Residue changes in a minibinder against JAMM1

The target was JAMM1, a desampylating metalloprotease from Halobacteria. Its site comprised a helix bearing both hydrophobic and acidic side chains, together with neighbouring loops and strands.

Target sequence: MTRESDTGEHLPADAADSEDQPTLVIPDSICEEICDHARDGAPEEICGILGGSFDANRSRVESSYPTVNVADTPRTRYRIDPEEQLECFERLEAAGEEIVGFYHTHPNGPARPSETDVEAATWPDRSYVIVSLEPFAVGSWRWRSGDAVGGESGGQFERERIIS

Starting binder, 63 residues: MKRPKTFREEILDIVLDWLKKSKSKKDGEEVYNDLKEQQKYYKDEEEFLELAKRVVKRRIKRR

Here is the predicted structure of the unmutated complex.
């Protein structure tokens, strides 16, 4: 990684987001694990949980926890099994990790949140990593919740920069 | 419209709501006690409820 300011941007032309933009550090090996999971699961969406060091603006992923997508329509939606979600949380709490966020895929859609993703997001300040396969891209977003952002039960995704 | 939530989904919602909101240790103790109470009525869910209780207890210890 060079330090010429905005080298980690997922949109190379967008320089306006460099000073206060949140960041997520994902080691290359974990990014590879997520992408392998995504390719193995296509054409269905896959999902998983990210553990590590959480901060509202600068998080670091230390572990990924692949989960089974139990949604009724897994080609276009994801849902983590309740028991599996608790098992992952127990493991990361026992390892001294914090909940950093989640990942899922859009096998045939863009690497950004859909309307469904916005409606389903409920984890304040956590990262949502989205991998698209065709075209291939990786994006990440922080969920910012609360009435201050202008929704009844709502919030909005704020783009964050991925750093390897 | 959709089928009702299962018992496990309802318990998960309770635990996750507390975890998401970074609520106080006192609120976490209330969740833990509610999970203990559920075991009196849902003996066939004992292993799932023990898992949920462990997640809550570990988080209370970190607070």
């Amino acid at each position: 990684m060079t330090r010429e300011s905005d080298t980690g941007e997922h949109l190379p032309a967008d320089a306006a987001d460099s000073e206060d933009q949140p960041t997520l550090v994902i080691p290359d090996s974990i990014c590879e694990e997520i992408c392998d999971h995504a390719r193995d699961g296509a054409p269905e969406e896959i999902c998983g949980i990210l553990g590590g060091s959480f901060d509202a603006n600068r998080s670091r992923v230390e572990s990924s926890y692949p989960t089974v997508n139990v949604a009724d329509t897994p080609r276009t939606r994801y849902r983590i099994d309740p028991e599996e979600q608790l098992e992952c949380f127990e493991r990361l709490e026992a390892a001294g990790e914090e909940i950093v966020g989640f990942y899922h895929t859009h096998p045939n859609g863009p690497a950004r949140p859909s309307e469904t993703d916005v409606e389903a997001a409920t984890w304040p300040d956590r990262s949502y990593v989205i991998v698209s396969l065709e075209p291939f891209a990786v994006g990440s977003w922080r969920w910012r919740s609360g009435d201050a952002v202008g929704g009844e039960s709502g919030g909005q995704f704020e783009r964050e920069r991925i750093i390897s | 419209m959709k089928r009702p939530k299962t018992f496990r989904e309802e318990i998960l919602d309770i635990v996750l709501d507390w975890l998401k909101k970074s609520k106080s240790k006192k609120d976490g103790e209330e969740v833990y006690n509610d999970l203990k109470e559920q075991q009196k009525y849902y003996k066939d869910e004992e292993e799932f409820l023990e898992l949920a209780k462990r997640v809550v207890k570990r988080r209370i210890k970190r607070r």

The binder met the site with the first and third of its three helices. All structures and binding outcomes were computed, not measured. Each mutant was compared with its parent, the best design up to that point.

(1) The D44E mutant was predicted to bind better and became the parent. Neither Asp nor the longer Glu at this binder loop position made a lasting target contact. Binder Arg62 gained a hydrogen bond to the backbone of target Gly96, suggesting an indirect benefit.

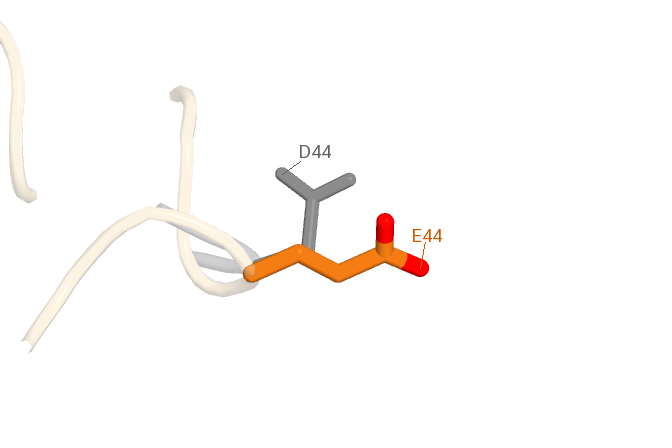
D44E, with no target residue near enough to draw; close-ups show old side chains in gray, new ones in orange and target residues in blue. Here and below, any dashes link polar atoms that lie close in one sampled model; some don't hold up in repeat predictions, and the text doesn't count them.

(2) The modelled interaction of the L51H mutant lost much of the parent's strength. Leu51, in binder helix 3, had rested against target Leu86, Glu87 and Glu90. The mutant could not be placed reliably, but a polar imidazole probably suited this partly hydrophobic surface poorly.

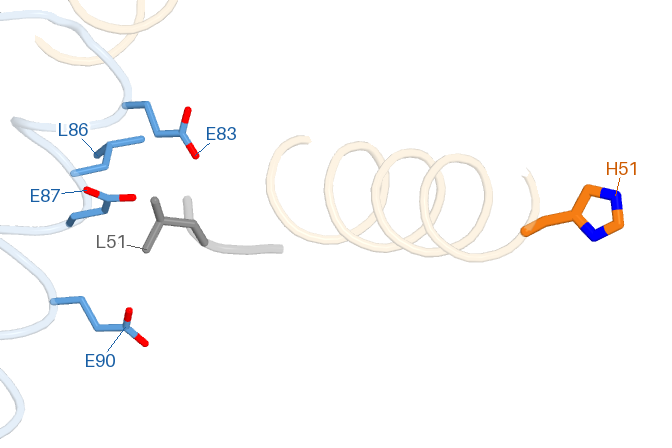
L51H overlaid on the parent's pose, with target Glu83, Leu86, Glu87 and Glu90.

(3) With L51F, the binder was expected to bind far less strongly. Phe51 still reached target Leu86 and Glu87 but not Glu90. Binder Arg8 and Phe48 also lost their packing against target Pro82, and binder Leu12 against target Gln85, as though the bulky ring had disturbed the neighbouring fit.

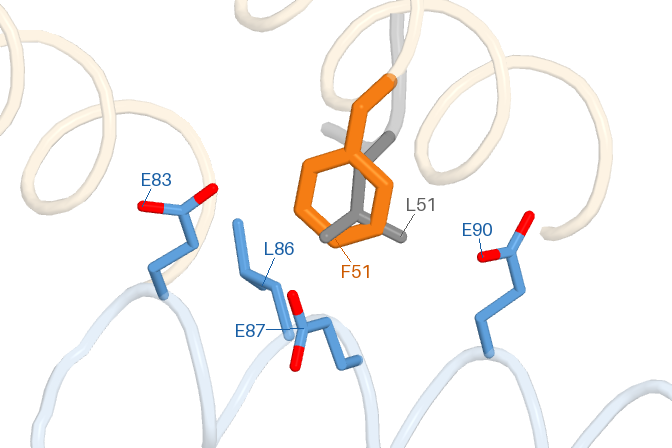
L51F beside target Glu83, Leu86, Glu87 and Glu90.

(4) The L19A mutant was dropped, with much worse predicted binding. Leu19, in binder helix 1, had lain against target Phe89, and alanine was apparently too short to cover that aromatic ring. Binder Arg62 also lost its packing and hydrogen bond with target Gly96.

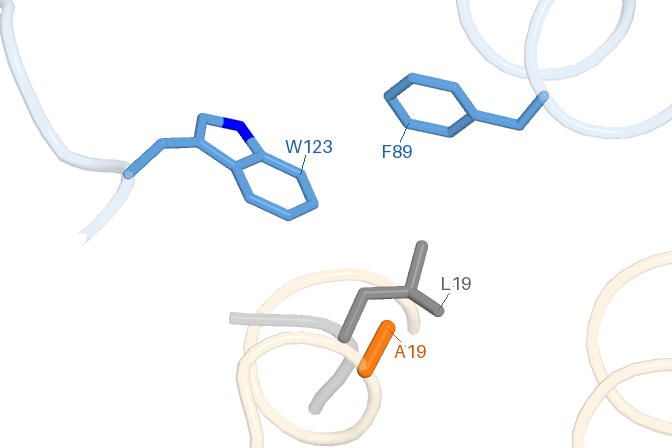
L19A with target Phe89 and Trp123.

(5) The computed interaction of the E9P mutant was far weaker than the parent's. Binder Glu9 had formed a salt bridge with target Arg79, and no dependable arrangement emerged for the mutant. Proline removed the charge and, lacking a backbone amide hydrogen, may also have distorted helix 1.

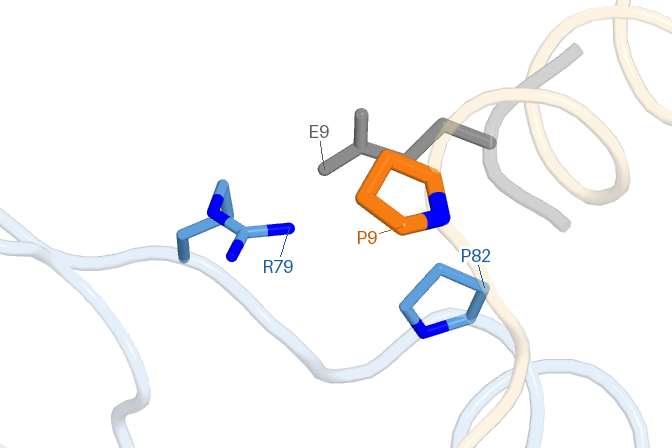
E9P superimposed on the parent's pose, with target Arg79 and Pro82.

(6) Given V15L, the binder was predicted to bind much less strongly. Val15, in binder helix 1, had only grazed target Leu86, whereas leucine packed against it, but binder Arg62 lost its hydrogen bond to target Gly96. The added bulk may have crowded the interface.

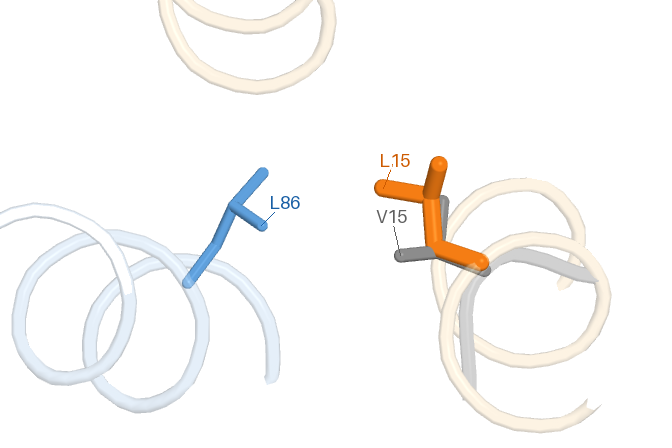
V15L next to target Leu86.

(7) The L51V mutant bound far worse in the prediction and was discarded. Valine retained target Leu86 and Glu90 but lost Glu87. Binder Arg8 gained packing against target Glu83, while binder Phe48 and Arg54 lost theirs against target Pro82 and Glu90, respectively. Together with histidine and phenylalanine, this suggested that leucine's shape mattered as well as its hydrophobicity.

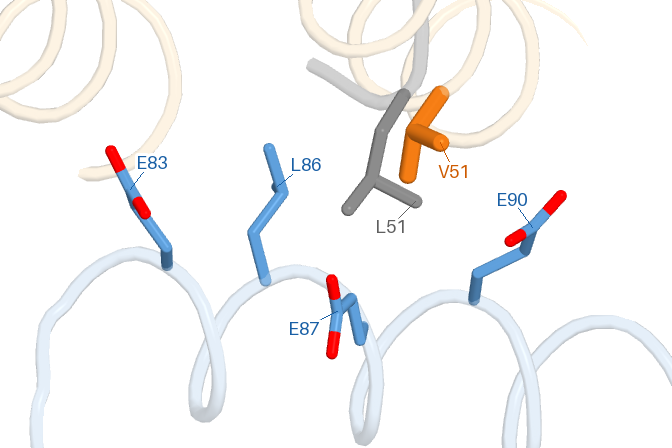
L51V with target Glu83, Leu86, Glu87 and Glu90.

(8) The predicted interaction of the R63Q mutant gained strength, and the change was carried forward. The binder's last residue held no stable target contact in either form, so the contacts did not explain why a neutral amide outperformed a positive side chain.

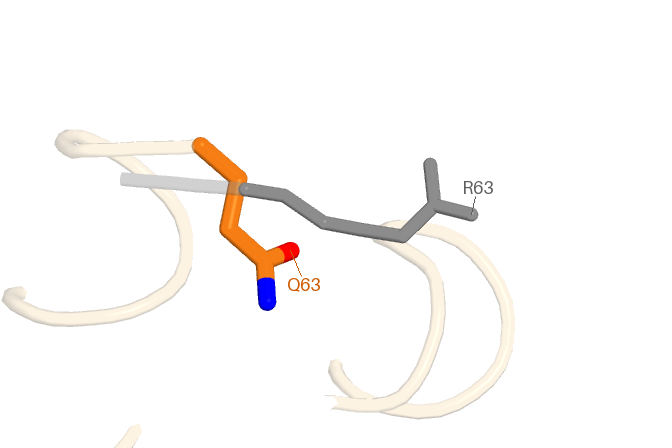
R63Q, with no target residue in range.

(9) With L16A/Y41K, the binder was expected to bind more strongly, and this mutant became the parent. In binder helix 1, Ala16 kept target Trp123 but gave up Phe89. Binder Leu19 now reached target Trp123, and binder Arg58 reached target Ala94, perhaps because the smaller residue allowed closer seating. Position 41, in binder helix 2, stayed out of contact. This mutant alone could not apportion the credit.

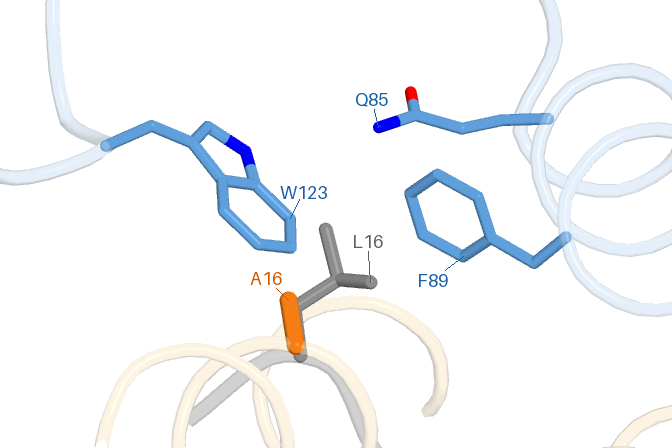
L16A with target Gln85, Phe89 and Trp123.

(10) The K43P/E46K mutant brought no clear predicted gain or loss, and the parent was retained. Neither binder position, in a loop and helix 3 respectively, engaged the target before or after, which may explain why a stiffer backbone and reversed charge were tolerated.

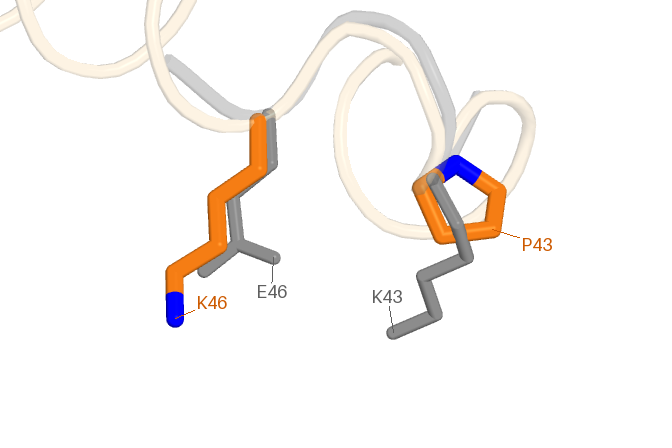
K43P/E46K, with no target residue close enough to show.

(11) The modelled interaction of the L12A mutant roughly kept the parent's strength, and the change was not adopted. In binder helix 1, Ala12 still touched target Pro82 and Leu86 but not Gln85. Target Pro82 gained packing from binder Glu9 and lost it from binder Phe48, possibly an even exchange.

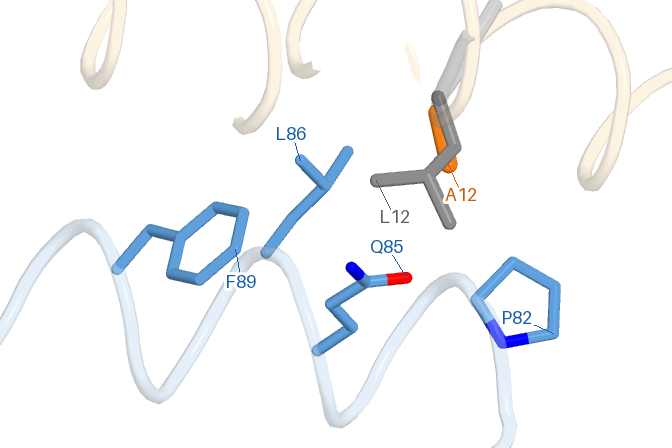
L12A with target Pro82, Gln85, Leu86 and Phe89.

(12) Carrying L49V, the binder was predicted to bind about as strongly, so the parent stood. Neither side chain at this helix 3 position engaged the target. Binder Val55 lost its packing against target Leu86 at no evident cost.

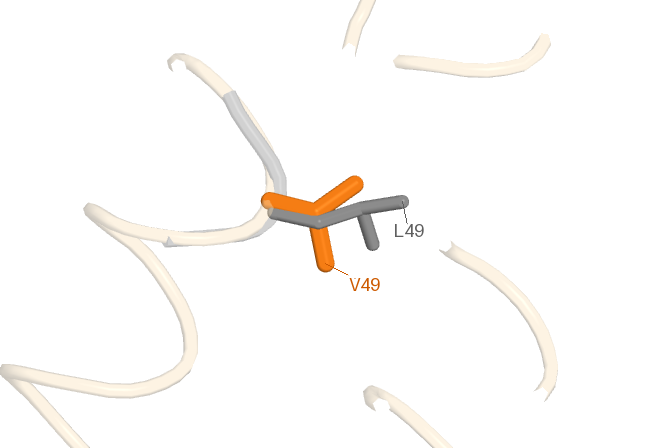
L49V, with no target residue in range.

(13) The E46K mutant showed no real change in computed binding and was set aside. Binder position 46 again lacked a lasting target contact, so reversing its charge appeared neutral without K43P as well.

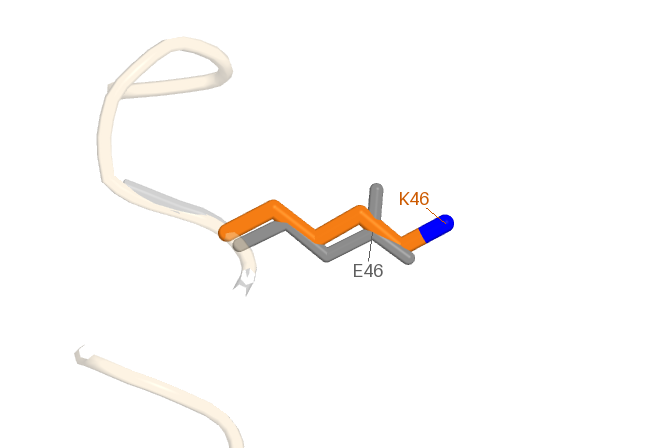
E46K, with no target residue near enough to draw.

(14) The predicted interaction of the E30I mutant approximately matched that of the parent, which was retained. The change replaced an acid with a hydrophobic side chain in binder helix 2, and neither made steady contact with the target.

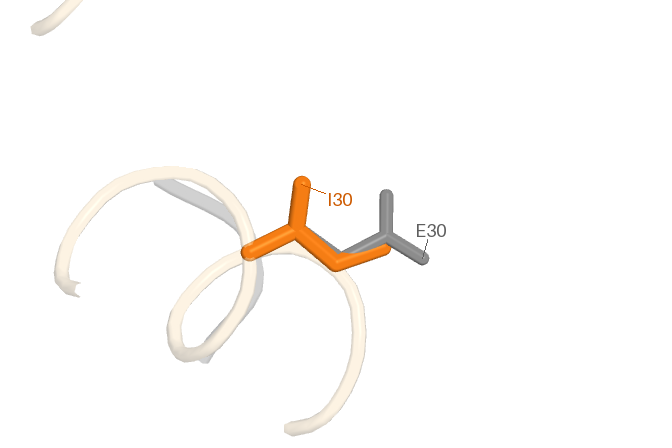
E30I, with no target residue close enough to show.

(15) With E47K/K53M, the binder was expected to bind far less strongly. Neither helix 3 position contacted the target before or after, yet the binder shifted on the site. Binder Phe48 lost target Pro82, Glu83 and Leu86, while binder Leu12 gained target Phe89. Disengaging Phe48 plausibly caused the loss, though neither change could be singled out.

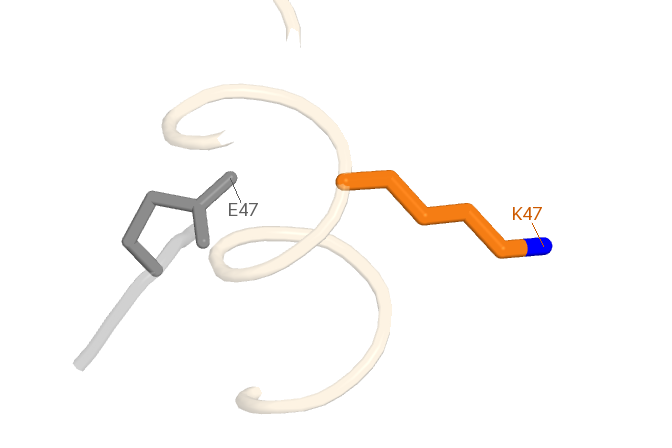
E47K, with the parent overlaid on the new pose and no target residue in range.

(16) The S22G mutant was essentially neutral for predicted binding and was not kept. This binder loop position had no persistent target contact as either residue, and any flexibility added by glycine seemed unimportant.

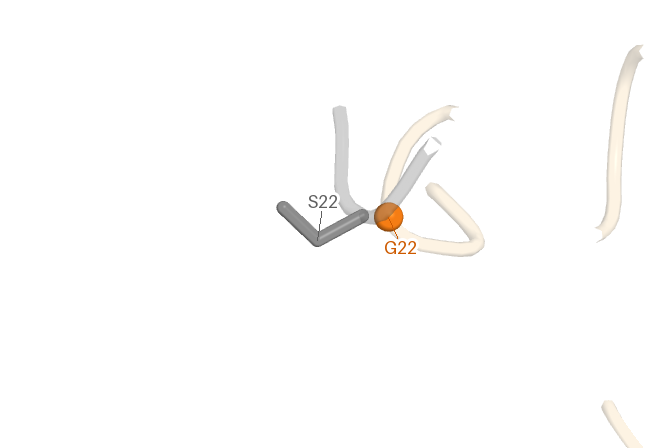
S22G, with no target residue near enough to draw.

(17) The computed interaction of the L12A/E46K mutant was about as strong as that of the parent, which stayed in place. The contacts repeated those of L12A: binder residue 12 lost target Gln85, and binder Glu9 replaced Phe48 against target Pro82. Binder Lys46 remained uninvolved, and two individually neutral changes stayed neutral together.

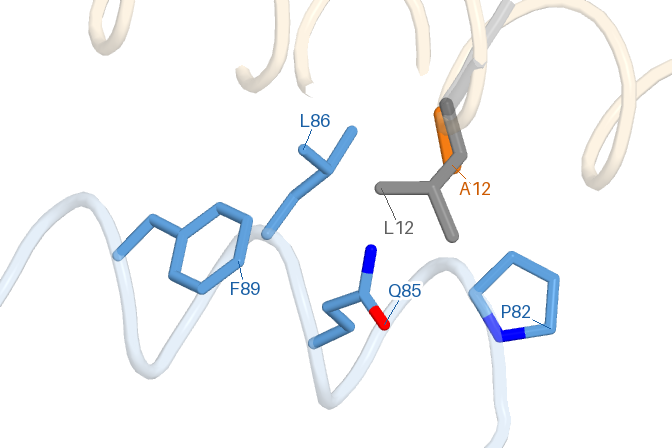
L12A in the double mutant, with target Pro82, Gln85, Leu86 and Phe89.

(18) With the reversion A16L, the binder was predicted to bind less strongly. Binder Leu16 regained target Phe89 alongside Trp123, but binder Leu19 lost both. Because binder Lys41 was still present, this isolated a benefit of Ala16, probably that of leaving Leu19 room to reach the aromatic pair.

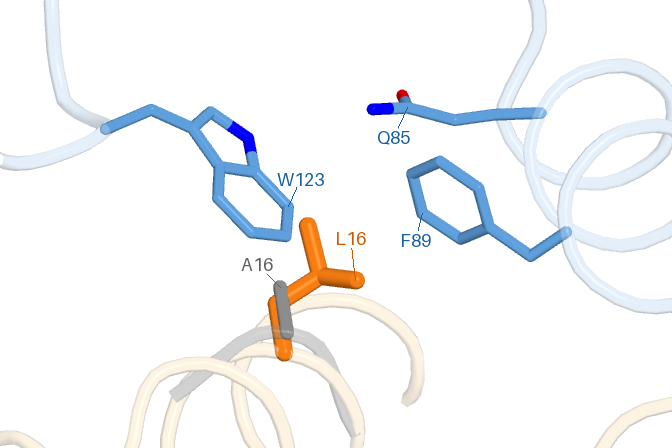
A16L with target Gln85, Phe89 and Trp123.

The best design was mutant 9, carrying L16A/Y41K/D44E/R63Q. It was predicted to bind far better than the starting binder, and its interface was modelled with confidence.

Final sequence: MKRPKTFREEILDIVADWLKKSKSKKDGEEVYNDLKEQQKKYKEEEEFLELAKRVVKRRIKRQ

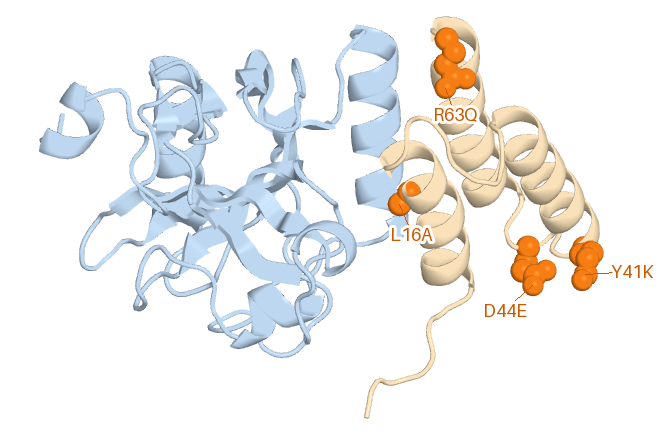
The final complex, with the target in pale blue, the binder in pale orange and the L16A/Y41K/D44E/R63Q side chains as orange spheres.

Overall, the predictions favored a closely fitted hydrophobic centre. Binder position 51 called for leucine against target Leu86, Glu87 and Glu90. Target Phe89 and Trp123 were best served by binder Leu19, with a small alanine nearby at position 16. Binder Val15, Phe48 and Val55 helped cover target Leu86, as did binder position 12, which accepted leucine or alanine.

Around this centre, the favored design matched charges. Binder Glu9 paired with target Arg79, and binder arginines met target glutamates: Arg8 with Glu83, Arg54 and Arg58 with Glu90, and Arg59 and Arg62 with Glu93. Binder Lys20 hydrogen-bonded to target Thr122 and Arg126. Of these binder residues, only Glu9 was varied.

The predictions disfavored histidine, phenylalanine or valine at binder position 51, shortening Leu19, leucine at 15 or 16, and proline at 9. Changes outside the contact surface were mostly neutral or helpful, but E47K/K53M showed that they too could unseat the modelled binder.